User: What surface does this nanobody cover on its target, the BRCT domain of DNA ligase from Hamiltonella defensa?

Target: KPNHPFRDKTVVLTGSLNAFTRDDLKAHLISLGAKVSGSVSKKTDFLIAGENPGSKAQKAEKSGIKIMNEPELIEFLKALKPEGTKV

Starting nanobody: EVQLVESGGGVVQPGGSLRLSCAASGFAFRYFDSYWYRQAAGIERELIASINRHGGIWYVDSVKGRFTISRDNSENTMYLQMNSLRAEDTGLYYCTAFDILRILRGGLPGRRYWGQGTLVTVSS

Folding the sequences together gives this model.
Amino acid sequence: KPNHPFRDKTVVLTGSLNAFTRDDLKAHLISLGAKVSGSVSKKTDFLIAGENPGSKAQKAEKSGIKIMNEPELIEFLKALKPEGTKV
Amino acid sequence: EVQLVESGGGVVQPGGSLRLSCAASGFAFRYFDSYWYRQAAGIERELIASINRHGGIWYVDSVKGRFTISRDNSENTMYLQMNSLRAEDTGLYYCTAFDILRILRGGLPGRRYWGQGTLVTVSS
């Protein structure tokens, strides 16, 4: 099973979110071991696109970077298992 | 009523230590992702450490090796042990808690609670 697919991954956030604020999602992803960047580069592993995502989403598409919308992200997060669970 | 109350701030010389506490009421820390932020004058708030509901810990590079986050679920309290303090660590330190399960299990927007902050001043 994947334990933390965001660990050591570089993520860019763009657009407007509903369930999270951008700051709250950034903090959550960081807690899972991700690096959250303000710009899309060839090091970017994922882009999380809210509504009206603008030029960052266009750049990610051109670069072949994985894009998730907020509902897809939430379903993904629901499926994750706790890393290193101990009693 | 949900509350987060920070304590333990103060004035300390460079190289010194402080331990911050964040006591929670109205919710159980064990179900929340918990964070310390700090804010120096004229600068945006900076996330410096986190402990998620599963016990996973993260630090920003500037505090790694000097600061230790921990949580005592039986006392419903989170801590930040700060050693080898530097002038650049001066600022207002906030604890926060984020209700991620409100999103993942409740289908509702997330909710973050903030404390009022405790001031740390590192000066000679």

Advisor: It covers a helical face and adjoining loops, including a hydrophobic patch of target Ala19, Phe20 and Ile74 and the polar Asp24 and His28. All structures and binding effects here are computed predictions, not laboratory measurements. Numbering is sequential along each chain and follows no antibody scheme.

User: What does p.Gly110Glu do in the binder's CDR3?

Advisor: Gly110 shares a backbone hydrogen bond with target Ala19. Predicted affinity decreases sharply, and no reliable binding pose emerges. Glycine probably permits a close approach or backbone shape that glutamate cannot.

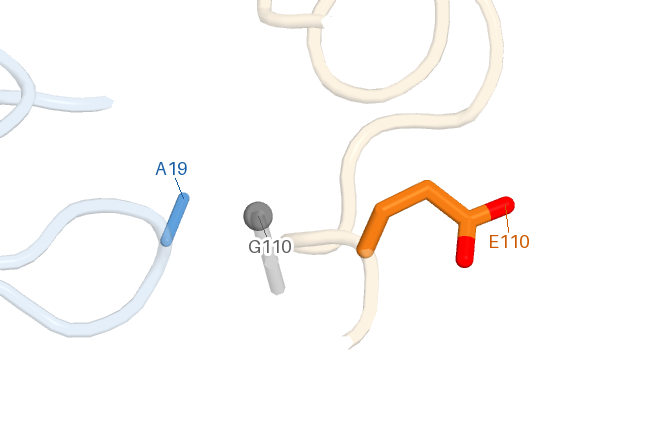
The p.Gly110Glu substitution beside target Ala19, with the old residue gray, the new one orange and the target blue. In every panel, a dashed line is a polar contact in that particular model; some don't hold up in repeat predictions, and the text doesn't count them.

User: And p.Asp33Asn in CDR1?

Advisor: Asp33 hydrogen-bonds to target His28. The substitution is expected to hurt greatly, leaving the pose uncertain. Asparagine is similar in size, so the histidine may need a charged acceptor.

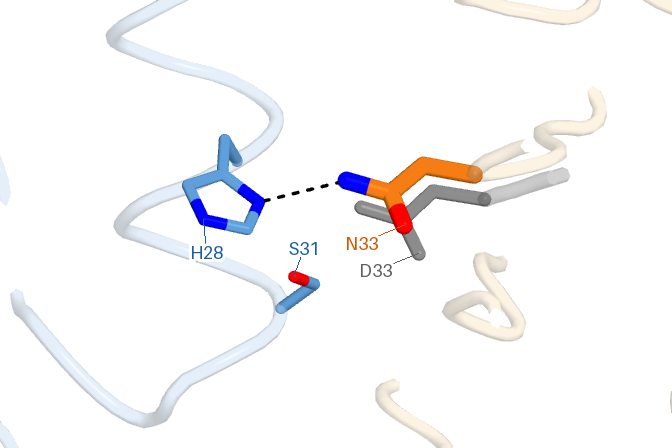
The p.Asp33Asn site with target His28 and Ser31.

User: What about p.Tyr31Asp?

Advisor: Tyr31, also in CDR1, has no lasting contact with the target. Predicted affinity increases, and this variant becomes the running best, on which subsequent substitutions build. Aspartate finds no consistent partner either, so contacts don't explain the gain.

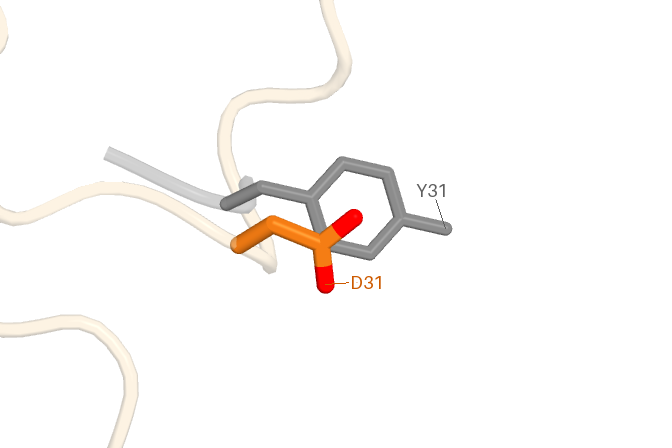
The p.Tyr31Asp site, with no target residue near enough to draw.

User: How does p.His54Tyr fare in CDR2?

Advisor: His54 rests against target Pro82. Tyrosine is expected to help and is carried forward. It keeps that contact and adds target Asn3, Leu32, Leu80 and Lys81, suggesting that the larger ring fills the space better. Binder Asn52 also gains hydrogen bonds to the backbone of target Asn3 and Ser31, and binder Ile57's backbone bonds to target His4.

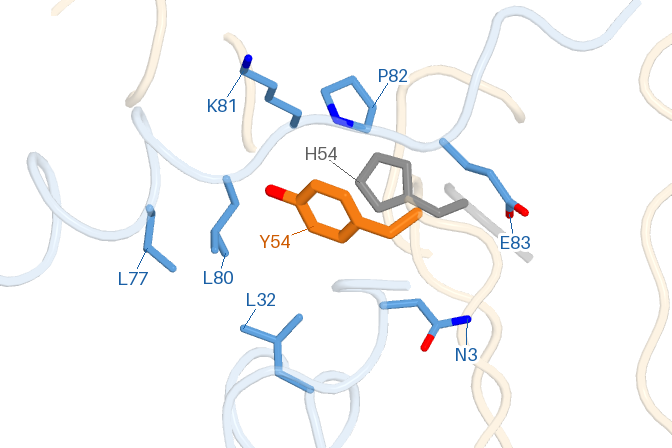
The p.His54Tyr site among target Asn3, Leu32, Leu80, Lys81 and Pro82.

User: And p.Ser50Asn in the same loop?

Advisor: Ser50 only grazes target Ser31. Predicted affinity decreases steeply against the running best, with no dependable pose. There may be room here only for a small side chain.

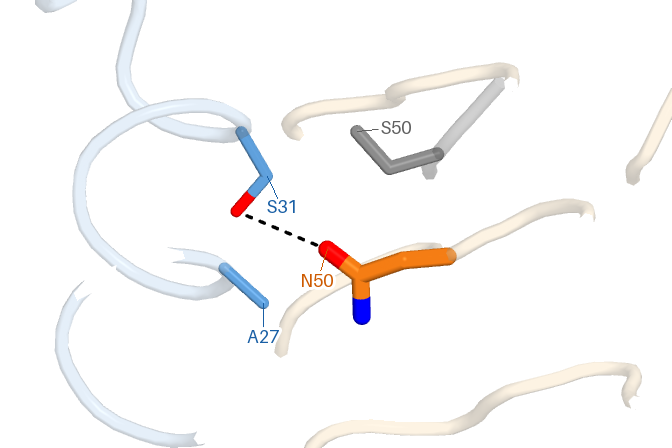
The p.Ser50Asn site beside target Ala27 and Ser31.

User: What happens with p.Ile103Thr in CDR3?

Advisor: Ile103 sits against target Ala19, Phe20 and Ile74. Threonine is expected to hurt severely. It retains only the Ile74 contact, and is probably too small and polar to cover this hydrophobic patch.

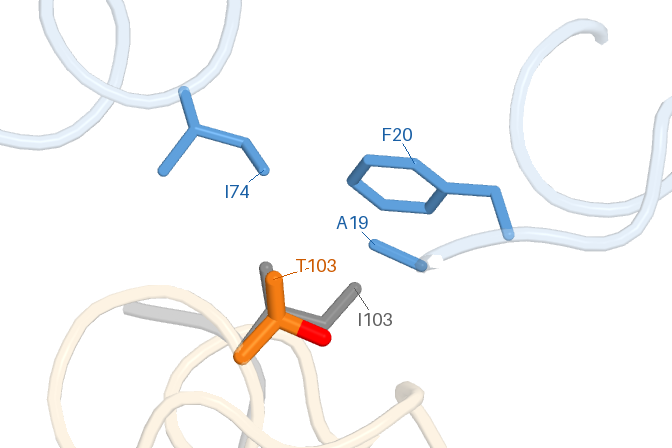
The p.Ile103Thr site facing target Ala19, Phe20 and Ile74.

User: And p.Arg112Asp, further along that loop?

Advisor: Arg112 forms a salt bridge with target Asp24. Reversing the charge is expected to hurt badly. The binder's placement becomes uncertain, plausibly because the two carboxylates repel.

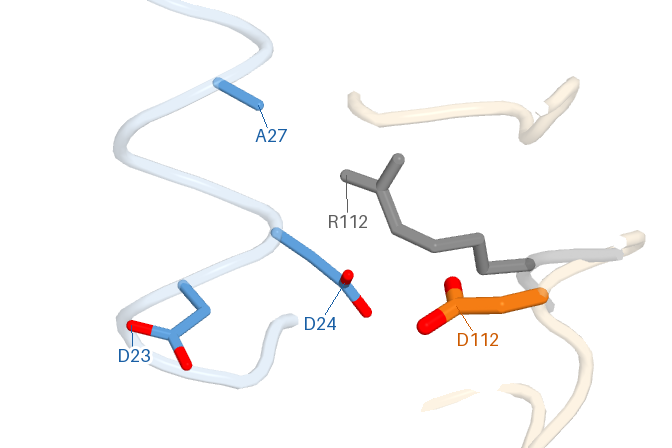
The p.Arg112Asp variant overlaid on the earlier design's pose, near target Asp23, Asp24 and Ala27.

User: What does p.Phe98Asn do?

Advisor: Phe98, in CDR3, lies against target Phe20 and Asp24. Predicted affinity decreases greatly, and the variant has no trustworthy pose. A small amide is unlikely to replace the packing between two aromatic side chains.

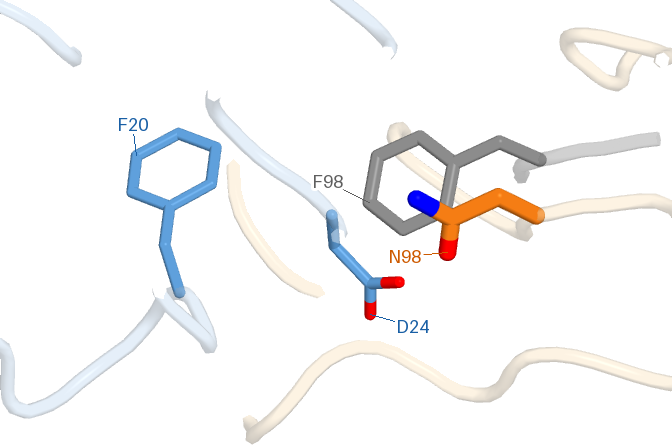
The p.Phe98Asn site with target Phe20 and Asp24.

User: How about p.Gly55Ile in CDR2?

Advisor: Gly55 brushes target Asn3 and Glu83. Isoleucine is expected to hurt. It skims only Glu83, and although binder Arg112 gains packing against target Asp24, binder Asn52, Tyr54 and Ile57 lose their contacts with target Asn3 and His4. The added bulk may push the loop away from that segment.

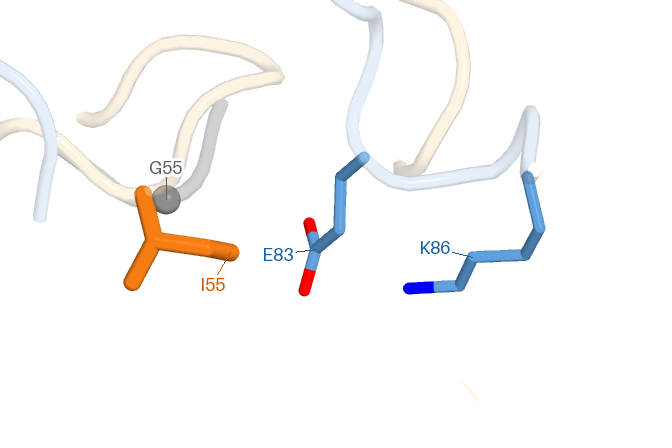
The p.Gly55Ile site near target Glu83 and Lys86.

User: What is the effect of p.Arg112Ser?

Advisor: It removes the arginine that pairs with target Asp24. Predicted affinity is about unchanged, and the running best keeps arginine. Serine hydrogen-bonds to Asp24, while binder Tyr54 loses contact with target Leu80 and Lys81. The salt bridge itself therefore seems dispensable.

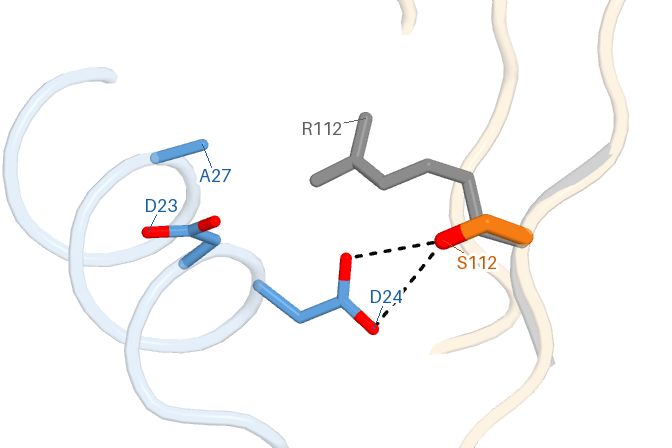
The p.Arg112Ser site with target Asp23, Asp24 and Ala27.

User: And p.Ile103Phe?

Advisor: This replaces the isoleucine covering target Ala19, Phe20 and Ile74. Predicted affinity decreases sharply, with no settled placement for the binder. Taken with the threonine variant, that suggests the patch needs a particular size and shape as well as a nonpolar partner.

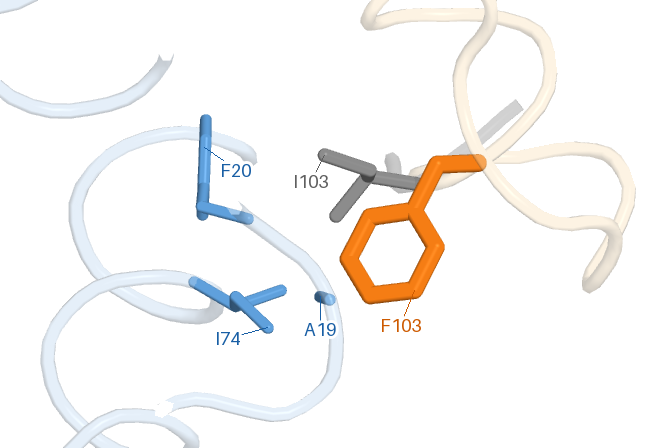
The p.Ile103Phe variant overlaid on the earlier design's pose, by target Ala19, Phe20 and Ile74.

User: What about p.Arg53Val in CDR2?

Advisor: Arg53 makes only glancing contact with target Pro82. Valine is expected to help and joins the running best. It nestles against Pro82 and shares a backbone hydrogen bond with target Glu83. Binder Arg30 now bonds to target Thr85, and binder Asp31 to the backbone of target Thr85 and Lys86, although the CDR2 contacts with target Asn3 and His4 disappear. The compact side chain may let the target's C-terminal loop settle closer.

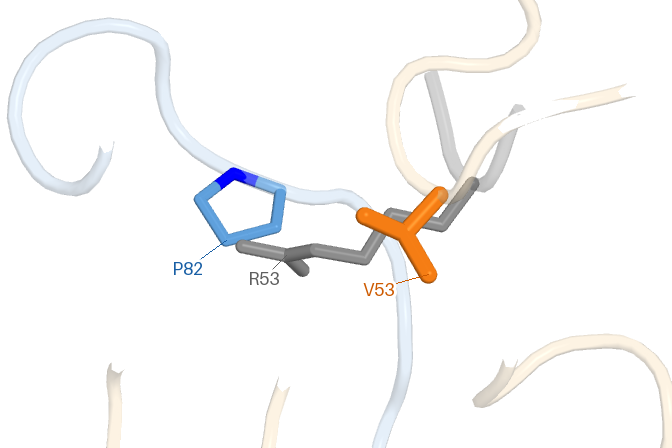
The p.Arg53Val site beside target Pro82.

User: How does the neighboring p.Tyr54Leu fare?

Advisor: Tyr54 contacts target Leu32, Leu80, Lys81 and Pro82, and hydrogen-bonds to the backbone of target Leu77. Predicted affinity decreases. Leucine keeps Leu80 and Pro82 and gains a backbone bond to target Glu83, but loses the rest, and the CDR1 bonds to target Thr85 and Lys86 vanish. Tyrosine's reach and hydroxyl probably both matter.

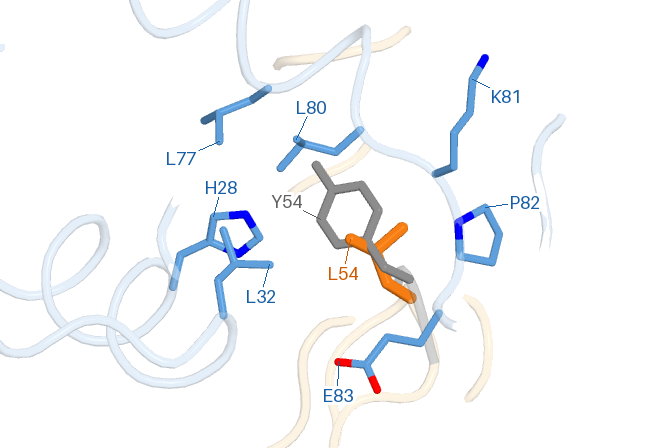
The p.Tyr54Leu site among target Leu32, Leu77, Leu80, Lys81, Pro82 and Glu83.

User: And p.Asn52Tyr?

Advisor: Asn52, in CDR2, hydrogen-bonds to both the backbone and side chain of target Ser31. Tyrosine is expected to hurt greatly, and no convincing pose remains. The ring is likely too large to reproduce those short-range polar contacts.

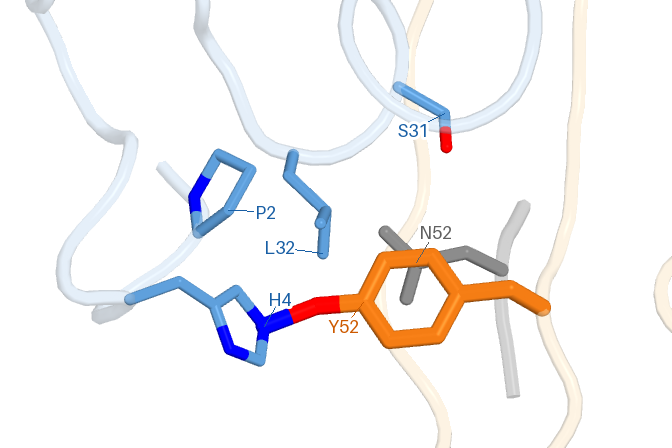
The p.Asn52Tyr site near target Pro2, His4, Ser31 and Leu32.

User: What does p.Arg105Tyr do in CDR3?

Advisor: Arg105 bonds to the backbone of target Pro82, Gly84 and Lys86 and leans on Val87. Predicted affinity holds roughly steady, and arginine stays. Tyrosine rests against target Lys78, Pro82 and Val87, and binder Leu104 gains a backbone bond to Lys78, while the CDR1 bonds to target Thr85 and Lys86 are lost. New packing may offset the missing hydrogen bonds.

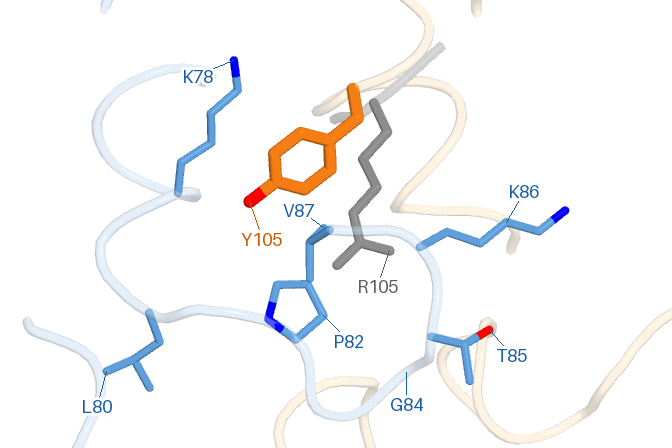
The p.Arg105Tyr site with target Lys78, Pro82, Gly84, Lys86 and Val87.

User: What about p.Arg112Tyr?

Advisor: Arg112 still has its salt bridge to target Asp24 in the running best. The substitution is expected to hurt. Tyrosine merely lies against Asp24, and binder Asp31 picks up a contact with target Gly84. An aromatic ring is probably a poor partner for the carboxylate.

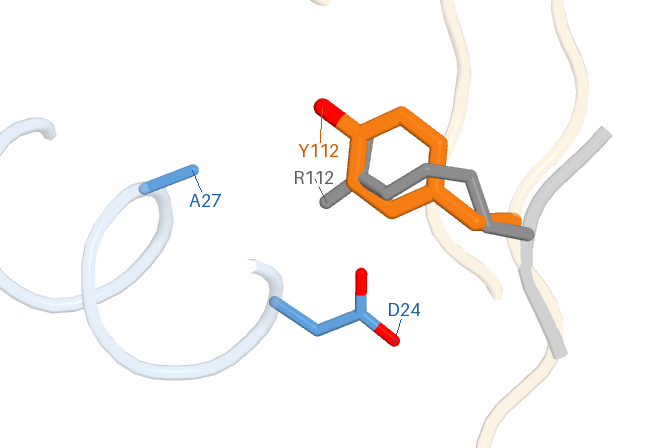
The p.Arg112Tyr site beside target Asp24 and Ala27.

User: And p.Leu104Trp?

Advisor: Leu104, in CDR3, meets target Leu77 and Lys78 on a helix. Predicted affinity decreases steeply. Tryptophan keeps both contacts and adds target Ile74, and binder Pro109 reaches target Ala19, but the CDR1 bonds to target Thr85 and Lys86 break. Contacts alone don't explain so large a loss; the bulky ring may strain the fit.

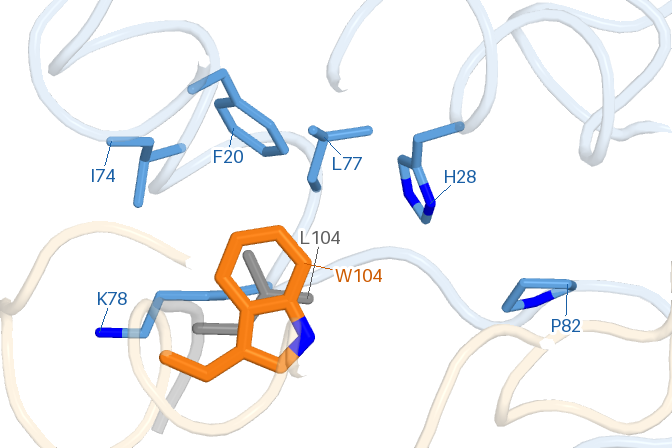
The p.Leu104Trp site among target Phe20, Ile74, Leu77 and Lys78.

User: How does p.Leu101Glu fare in that loop?

Advisor: Leu101 rests on target Pro82, Gly84 and Lys86. Glutamate is expected to hurt. It only grazes Pro82, forms no salt bridge with the lysine, and the same CDR1 bonds are lost. This part of the target seems to prefer a nonpolar support.

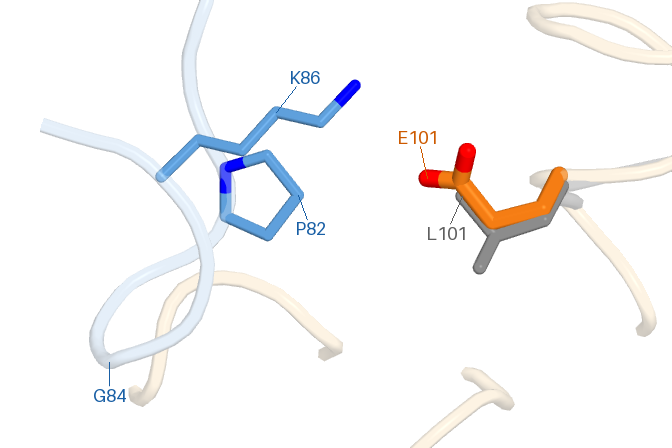
The p.Leu101Glu site with target Pro82, Gly84 and Lys86.

User: What happens with p.Arg112Asn?

Advisor: The arginine bridging to target Asp24 becomes a neutral amide, and predicted affinity decreases. Asparagine touches and hydrogen-bonds to Asp24, but binder Arg30, Asp31 and Trp58 lose contacts with target Thr85, Lys86 and Ser31, respectively. Serine also bonds to Asp24 and is tolerated, though in an earlier running best, so the local contact doesn't explain the difference.

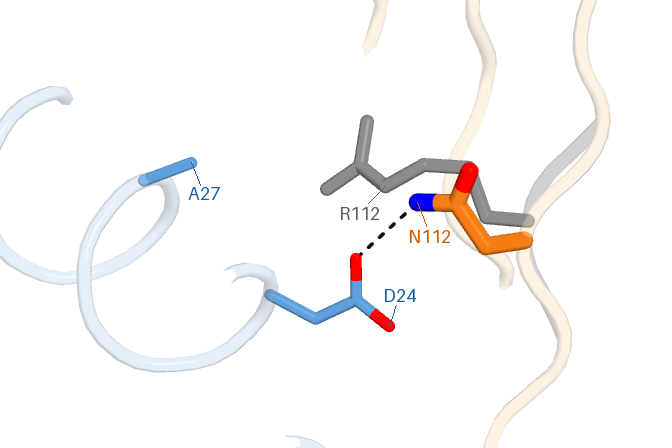
The p.Arg112Asn site beside target Asp24 and Ala27.

User: Which variant ranks highest overall?

Advisor: The one combining p.Tyr31Asp, p.His54Tyr and p.Arg53Val. Its predicted affinity increases greatly over the start, and its interface is modelled with confidence.

Final nanobody: EVQLVESGGGVVQPGGSLRLSCAASGFAFRDFDSYWYRQAAGIERELIASINVYGGIWYVDSVKGRFTISRDNSENTMYLQMNSLRAEDTGLYYCTAFDILRILRGGLPGRRYWGQGTLVTVSS

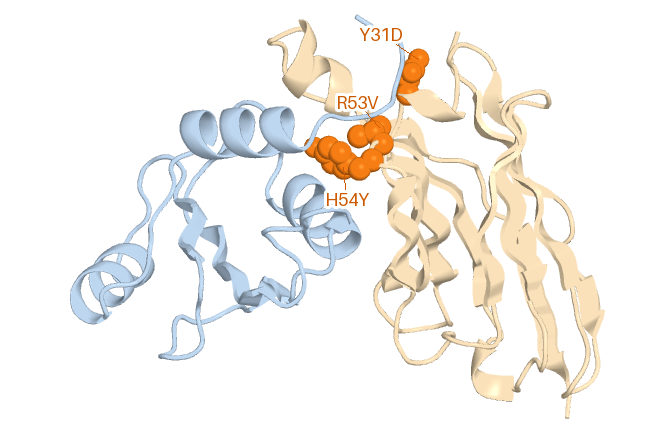
The final complex, with the target pale blue, the binder pale orange, and binder Asp31, Val53 and Tyr54 as orange spheres.

User: What does this target want from a binder?

Advisor: The predictions favor well-fitted nonpolar side chains in CDR3: Phe98 and Ile103 around target Phe20, Leu104 against target Leu77 and Lys78, and Leu101 by target Pro82. In CDR2, they favor compact Val53 and the long, hydrogen-bonding Tyr54, both also at target Pro82. The preferred polar partners are binder Asp33 for target His28 and binder Asn52 for target Ser31. Aspartate outranks tyrosine at binder position 31, and arginine or serine suits position 112, opposite target Asp24.

The predictions disfavor enlarging binder Ser50, Gly55 or Gly110, placing aromatic rings at binder positions 52, 103, 104 or 112, and making positions 98, 101 or 103 polar. They also argue against neutralizing binder Asp33 or facing target Asp24 with another negative charge.